The ChlI/MoxR AAA lid domain-containing protein from Pseudanabaena sp. ABRG5-3 posed a problem of mixed chemistry. Its site combined a largely nonpolar helical surface, rich in alanine, with loops bearing arginines and polar backbone groups. A binder had to cover the first while accommodating the second.

Target sequence: MKLPDAVVESCVKLTKEFQVQGNRGDYVMALAARAYAALHGEKQVTHDHVRSVAAMALQHRVPKASQDNEVNWTNADSEKVASVLGLEPV

Starting minibinder, 68 residues: SSHDASVAGFEEALEEAEREGDAELADNFIMVLDMFANAAEFVGRHELARKYRRVRRRYIRAFRRLSQ

This is the structural model for those sequences.
């Protein structure tokens, strides 16, 4: 299964928007999205797959100080992801 | 199957991390693989979950070697 250029570009944009340190966050997210698509039996990686894995790929790499655990990833973060990906809010 | 392709992708990324001596890349995938194993179990794909956990153990070992 191939990673579309548009998906890779979106992963790069998301890591920049969330100020993720290093260059590896986009690669991790892209591979996670591909694995998510494969888990659901889908042939192509889409922006919805990227959205589905964004919290998993980003939340421990985002420079937030809180140790609230379950609330490190907020609804505002999910809305920001949807906006960057051109998707409707969940 | 497409499920085996997802596991192979993580295995290829592990080989890349080892080739480049990139401990941070290996570490990043340890958490991702745990989450994927849990997701696979949630949807009833227990054999796939075991494959993800097997690959995750390989990542942990590689991370330890690369981090010395």
């Amino acid at each position: 299964m191939k990673l579309p250029d548009a998906v890779v570009e979106s992963c790069v944009k998301l890591t920049k928007e969330f100020q993720v340190q290093g260059n590896r966050g986009d690669y991790v997210m892209a591979l996670a999205a591909r694995a998510y698509a494969a888990l659901h039996g889908e042939k192509q990686v889409t922006h919805d797959h990227v959205r589905s894995v964004a919290a998993m790929a980003l939340q421990h790499r985002v420079p937030k100080a809180s140790q609230d655990n379950e609330v490190n990833w907020t609804n505002a973060d999910s809305e920001k992801v949807a906006s960057v990906l051109g998707l409707e809010p969940v | 199957s497409s499920h085996d392709a997802s596991v192979a992708g993580f295995e290829e990324a592990l080989e890349e991390a080892e080739r480049e001596g990139d401990a941070e890349l290996a570490d990043n995938f340890i958490m991702v693989l745990d989450m994927f194993a849990n997701a696979a179990e949630f949807v009833g794909r227990h054999e796939l979950a075991r494959k993800y956990r097997r690959v995750r153990r390989r990542y942990i070992r590689a991370f330890r070697r690369l981090s010395q």

All structures and binding outcomes described here were computed, and none was measured. At the start, binder helix 1 ran along target Tyr27, Ala35 and Leu39, while helix 2 covered target Val28, Ala32 and Met56. Each step modified the parent, meaning the best design up to that point. Target residues are labelled as such, and all others belong to the binder.

## Step 1: Along helix 1

H3N+F10N+E16L underperformed the parent in silico and was dropped. His3 had hydrogen-bonded to the backbone of target Ala38, Phe10 had rested on target Ala35, and Glu16 had hydrogen-bonded to target Tyr27. The variant could not be placed reliably. Losing an aromatic ring over a nonpolar surface may have hurt, but the three effects were not separated.

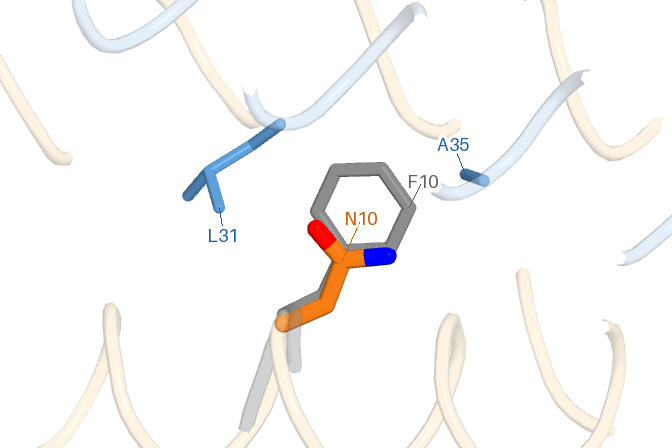
F10N overlaid on the parent's pose near target Leu31 and Ala35, with the old side chain gray, the new one orange and target residues blue. Dashes in these pictures mark polar contacts in a single prediction; the text follows the consensus of the predictions, so the two can differ.

## Step 2: The middle of helix 2

N28R+V32I was predicted to bind more tightly and became the parent. Asn28 had hydrogen-bonded to target Arg61. Arg28 instead reached the backbone of target Gln21 and lay against target His60, keeping the contact with target Val28. Ile32 settled on target Ala32, which valine had only grazed. Arginine's reach and isoleucine's extra carbon could each have improved the fit.

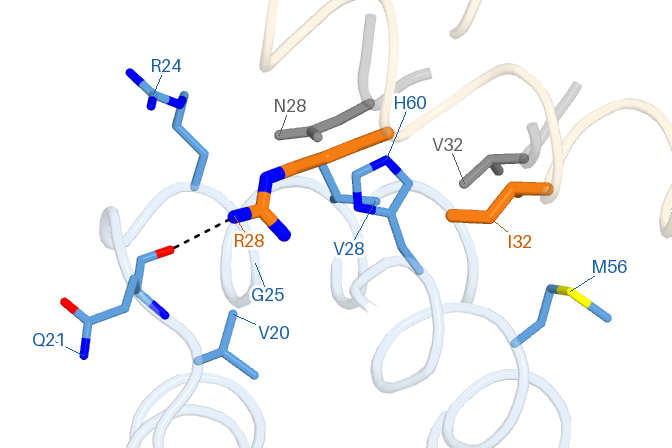
N28R+V32I with target Gln21, Val28, Met56 and His60.

## Step 3: The amino terminus

H3N+A5E gave a better predicted binder and was carried forward. Neither His3 in this parent nor the new Asn3 held a lasting contact. Ala5 had also been free, whereas Glu5 lay against target Met1 and hydrogen-bonded to its backbone. This added attachment for helix 1 was a plausible cause, although A5E was never tried alone.

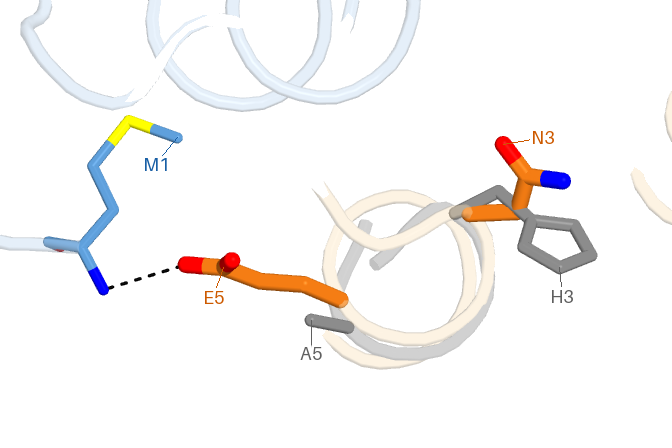
H3N+A5E with target Met1.

## Step 4: Positions 27, 28 and 32

D27E+R28N+I32V was expected to be a weaker binder, so the parent stayed. Asn28 returned to target Arg61, giving up the backbone bond to target Gln21, and Val32 only skimmed the surface where isoleucine had engaged target Ala32, Met56 and Ala57. Glu27 lost aspartate's faint contact with target His60. The reversal supported the Arg28 and Ile32 pairing, though D27E may have shared the cost.

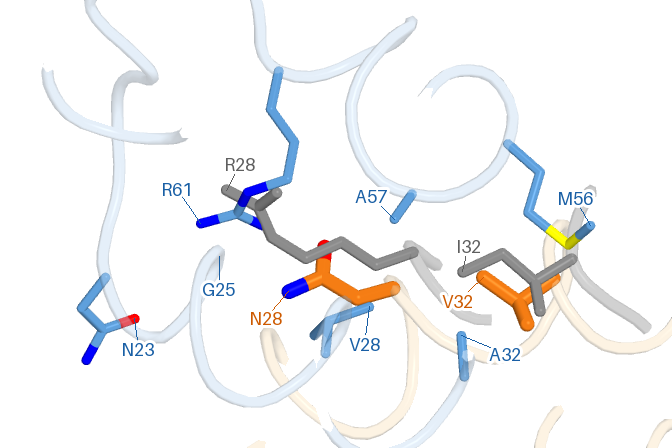
R28N+I32V with target Val28, Ala32, Met56, Ala57 and Arg61.

## Step 5: Helices 2 and 3

With A40R+Y52S, the design was far less likely to bind, by the model, and was discarded. Ala40 and Tyr52 had each just brushed target Leu39, and no dependable bound arrangement emerged for the variant. Such light contacts did not explain so large a loss. Replacing a small residue with a long, charged one while removing a ring might have disturbed the binder's own fold.

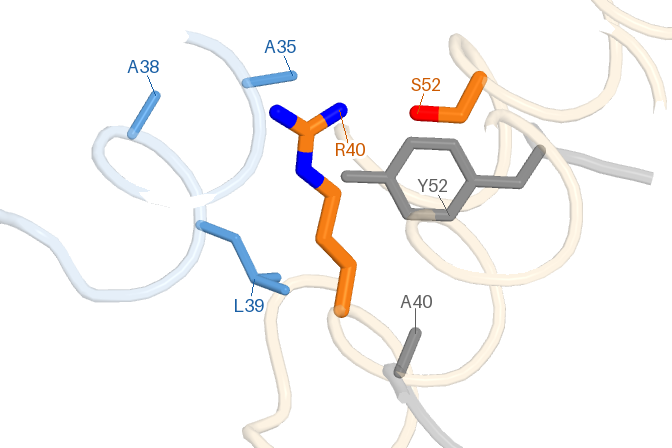
A40R+Y52S with target Ala35, Ala38 and Leu39.

## Step 6: Positions 17, 29 and 35

A17L+F29M+M35H outperformed the parent in silico and replaced it. On helix 2, Met29 kept target Val28 but lost target Leu31, and His35 kept target Met56 but lost target Val53. Position 17, on helix 1, had no persistent contact before or after.

Elsewhere, Asn3 met target Ala38 and hydrogen-bonded to the backbone of target Leu39, and Glu20 formed a salt bridge with target Arg24. Glu16 lost its hydrogen bond to target Tyr27, Leu25 left that same residue, and Arg28 released target Gln21. The benefit may therefore have come from a reseating of the whole binder, with no single substitution identifiable as the cause.

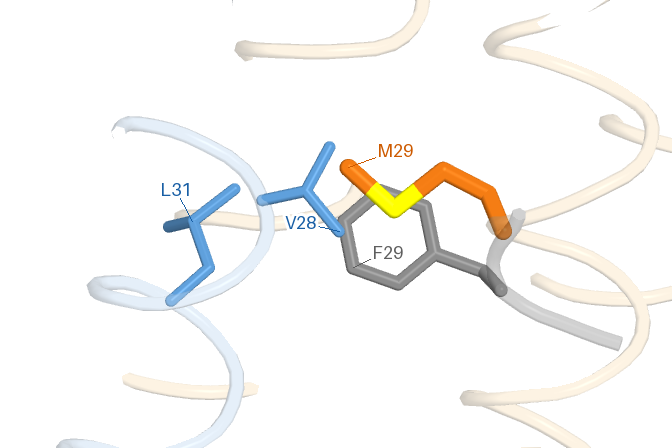
F29M with target Val28 and Leu31.

## Step 7: Positions 10, 16 and 36

F10N+E16W+F36Y was predicted to bind far more weakly and was rejected. Phe10 had covered target Leu31 and Ala35, Glu16 had paired with target Arg24, and Phe36 had sat against target Ala32, Ala35 and Tyr36. The variant had no well-defined placement. Adding polarity at two nonpolar contacts while removing a salt bridge offered a reasonable explanation.

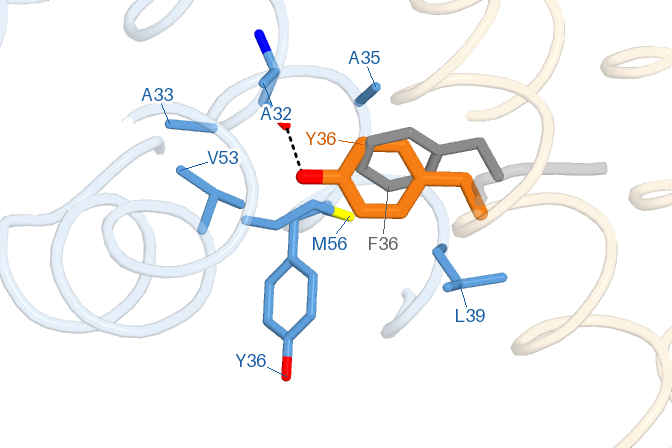
F36Y with target Ala32, Ala35, Tyr36 and Met56.

## Step 8: Helix 1 and the second loop

S6L+A13L+R45H left predicted binding about unchanged and was not adopted. Leu6 added target Arg34 to serine's contact with target Ala35, Leu13 stayed on target Tyr27, and position 45 remained unengaged. Val43 gained target Leu39, but Leu25 left target Val28, and Arg28 lost the backbone hydrogen bonds it had by then formed with target Ala57 and Gln59. Gains and losses may have cancelled.

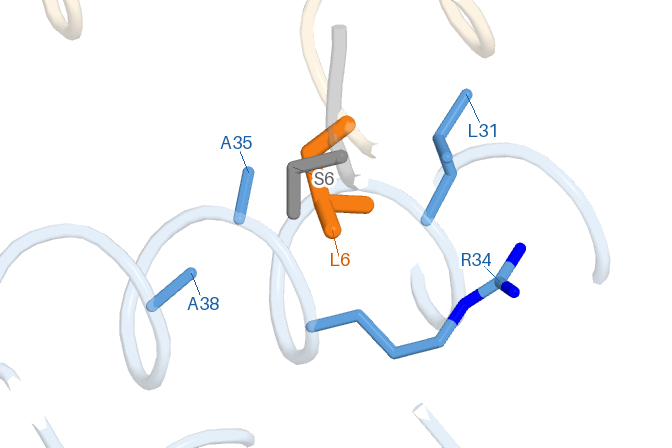
S6L with target Leu31, Arg34, Ala35 and Ala38.

## Step 9: Position 6

S6L alone made a much poorer predicted binder, and Ser6 was retained. Serine had fitted against target Ala35, while the leucine variant yielded no trustworthy complex. The larger side chain probably hindered the close approach of helix 1. If so, A13L, R45H or both had offset that cost in step 8, in a way the contacts did not reveal.

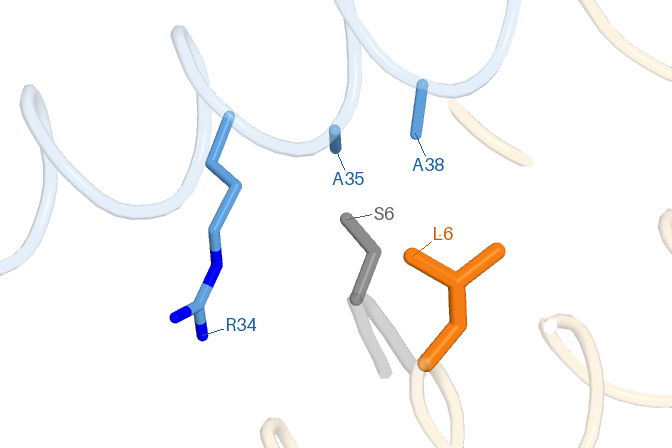
S6L overlaid on the parent's pose, with target Arg34, Ala35 and Ala38.

## Step 10: Position 32

I32F underperformed in silico and was set aside. In this parent Ile32 leaned on target Met56, whereas Phe32 spread across target Val28, Ala32, Met56 and Ala57. Broader contact thus did not ensure a better prediction. Together with the valine variants, this suggested a space suited to a medium-sized aliphatic side chain.

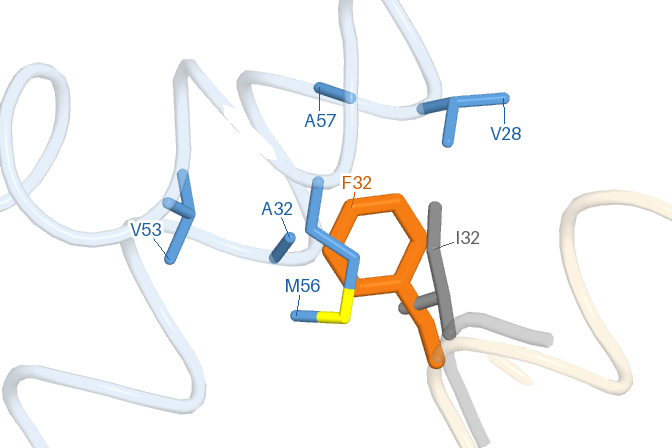
I32F with target Val28, Ala32, Met56 and Ala57.

## Step 11: Position 52

Y52E was less likely to bind, by the model, and was not kept. Tyr52, on helix 3, had lightly met target Ala35, and glutamate found no stable partner. Asn3 lost target Ala38 and Leu39, and Ser6 lost target Ala35. Although Arg45 gained a backbone bond to target Leu39, Arg28 came close to the like charge of target Arg61. These scattered effects suggested that tyrosine supported the interface indirectly, consistent with step 5.

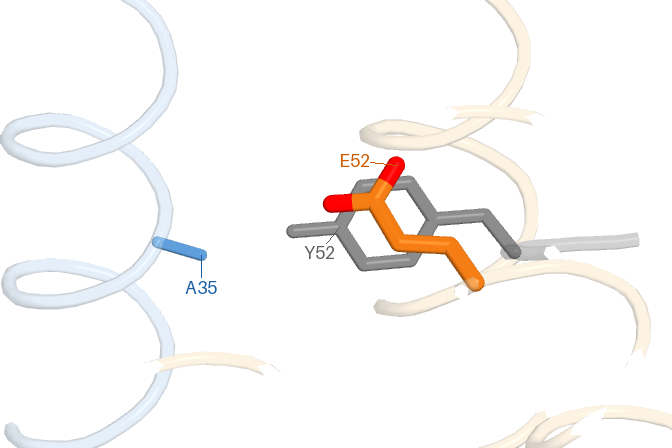
Y52E with target Ala35.

## Step 12: The first loop

D22N was predicted to bind more weakly, so Asp22 stayed. Aspartate had grazed target Asn23, and asparagine made similarly faint contact with target Asn23 and Arg24. Asn3 lost its hold on target Ala38 and Leu39, and Arg28 its bond to target Ala57, though Glu5 gained contact with target Met1. Removing a negative charge near target Arg24 may have reduced electrostatic attraction, which acts even without direct contact.

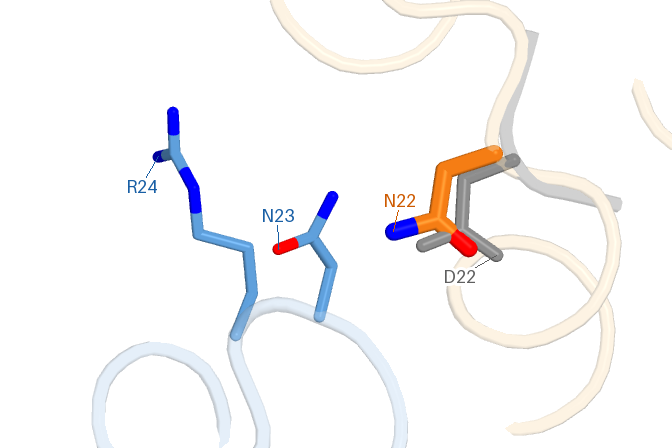
D22N with target Asn23 and Arg24.

## Step 13: Early in helix 2

L25G was expected to be a stronger binder and became the parent. Leu25 had rested on target Val28, and glycine made no lasting contact. However, Leu17 now reached target Arg24, while Asp22 met target Gly22 and hydrogen-bonded to the backbone of target Asn23. Removing the side chain apparently let neighbouring residues approach the target loop.

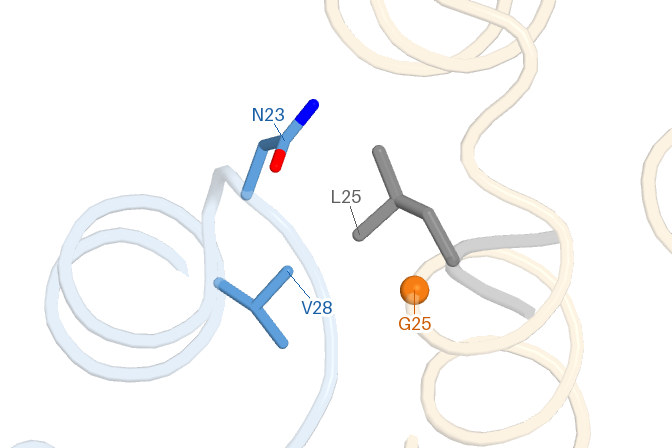
L25G with target Asn23 and Val28.

## Step 14: Positions 28 and 36

R28Y+F36L produced a poorer predicted binder and was dropped. Arg28 had hydrogen-bonded to the backbone of target Met56, Ala57 and Gln59, of which tyrosine kept only the bond to target Ala57. Leu36 retained target Ala35 but lost phenylalanine's contacts with target Ala32 and Tyr36. Gains elsewhere, including a salt bridge from Asp22 to target Arg24, did not compensate. Either substitution could have mattered, since a hydroxyl offers fewer donors than a guanidinium group and leucine covers less surface than phenylalanine.

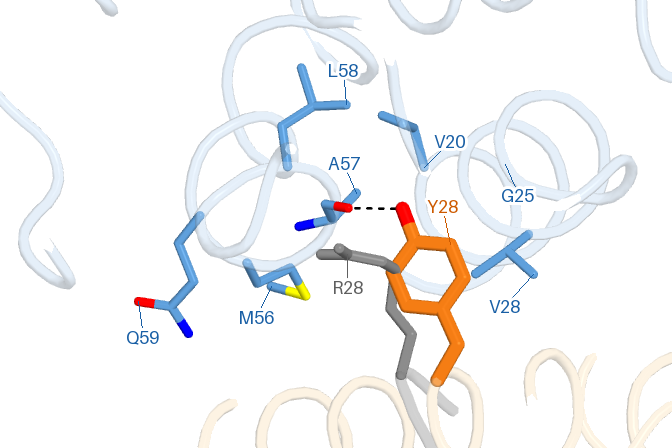
R28Y with target Val28, Met56, Ala57 and Gln59.

## Step 15: Position 6 with Gly25 present

On the Gly25 parent, S6L underperformed by a wide margin in silico and was rejected. Leu6 lay against target Arg34 and Ala38 in place of serine's partner, target Ala35. Ser2 and Asn3 both left target Ala38, and Asn3 lost its backbone bond to target Leu39. This fitted the idea that extra bulk displaced the start of helix 1.

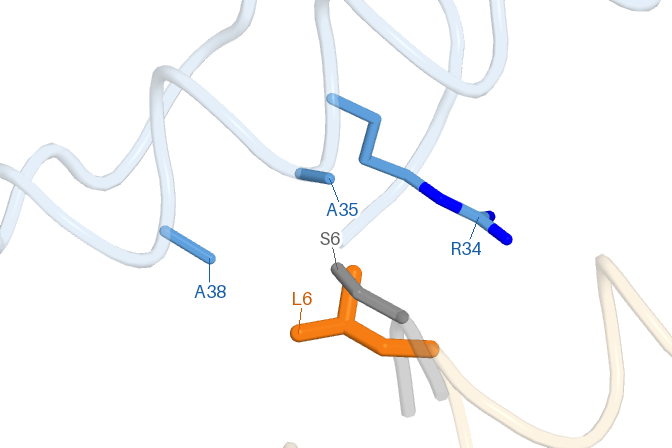
S6L with target Arg34, Ala35 and Ala38.

## Step 16: Position 25

G25T was expected to be a weaker binder, and glycine was kept. Threonine made a contact with target Arg24 that glycine had lacked, but the contacts Leu17 and Asp22 had gained in step 13 disappeared. Like leucine, even this smaller side chain seemed to hold the target loop away.

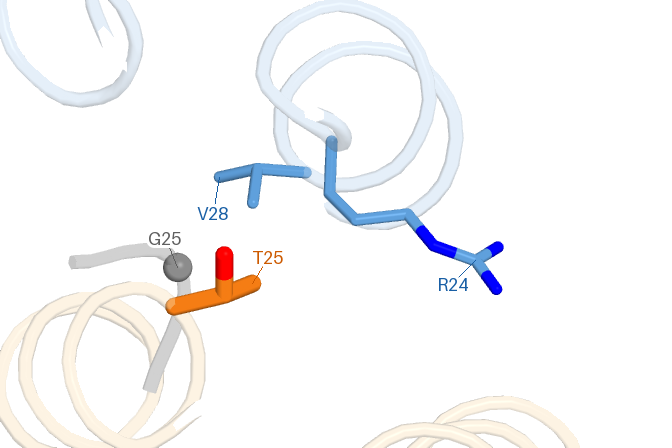
G25T with target Arg24 and Val28.

## Step 17: Aromatics on helix 1

S6Y+F10W+E20Y was predicted to bind much more weakly and was discarded. Tyr6 exchanged target Ala35 for target Arg34 and Ala38, and Ser2 and Asn3 lost the same contacts as in step 15. Trp10 added target Ala32 to phenylalanine's contacts, while Tyr20 forfeited the salt bridge to target Arg24. Crowding and the lost charge pair were both plausible causes.

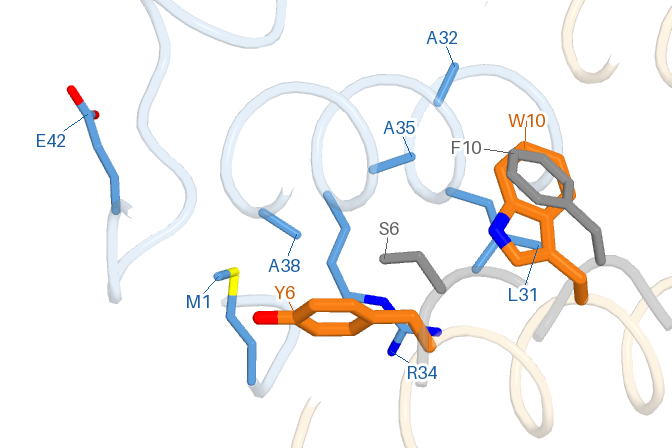
S6Y+F10W with target Leu31, Ala32, Arg34, Ala35 and Ala38.

## The resulting design

The best design came from step 13 and carried H3N+A5E+A17L+L25G+N28R+F29M+V32I+M35H. It far outperformed the starting design in silico, and its interface was predicted with confidence.

Final sequence: SSNDESVAGFEEALEELEREGDAEGADRMIMILDHFANAAEFVGRHELARKYRRVRRRYIRAFRRLSQ

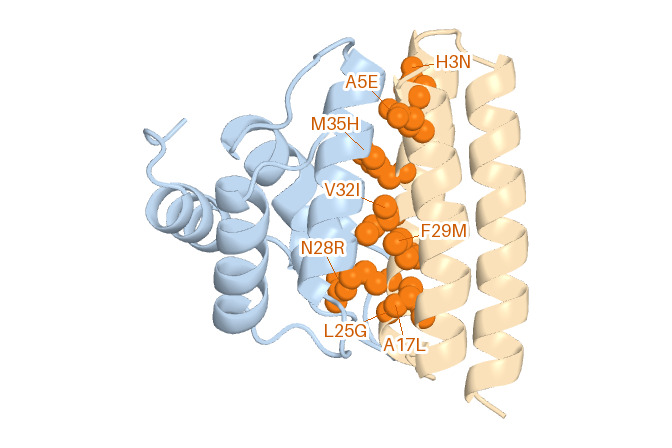
The final complex, with the target pale blue, the binder pale orange and side chains that differ from the start as orange spheres.

## What the predictions favored

Over the target's helices, the predictions favored nonpolar side chains of matched size: Phe10 on target Leu31 and Ala35, Met29 on target Val28 and Leu31, Ile32 on target Ala32 and Met56, and Phe36 on target Ala32, Ala35 and Tyr36.

Around that core, they favored backbone hydrogen bonds and complementary charge. Arg28 supplied a long, multiple donor for the backbone of target Met56, Ala57 and Gln59, while Asn3 and Glu5 tied helix 1 to target Leu39 and Met1, respectively. Acidic residues suited the loops, with Glu20 at target Arg24, Asp22 at the backbone of target Asn23 and Arg24, and Asp27 at target Arg61. Many of these preferences rested on combined substitutions or modelled contacts alone.

Single substitutions gave the clearest guidance, favoring a small serine at 6, a negative charge at 22, glycine at 25, isoleucine at 32 and tyrosine at 52. The predictions argued against added bulk at 6, 25 or 32, against neutralizing Asp22, and against treating Tyr52 as expendable because it made so little contact.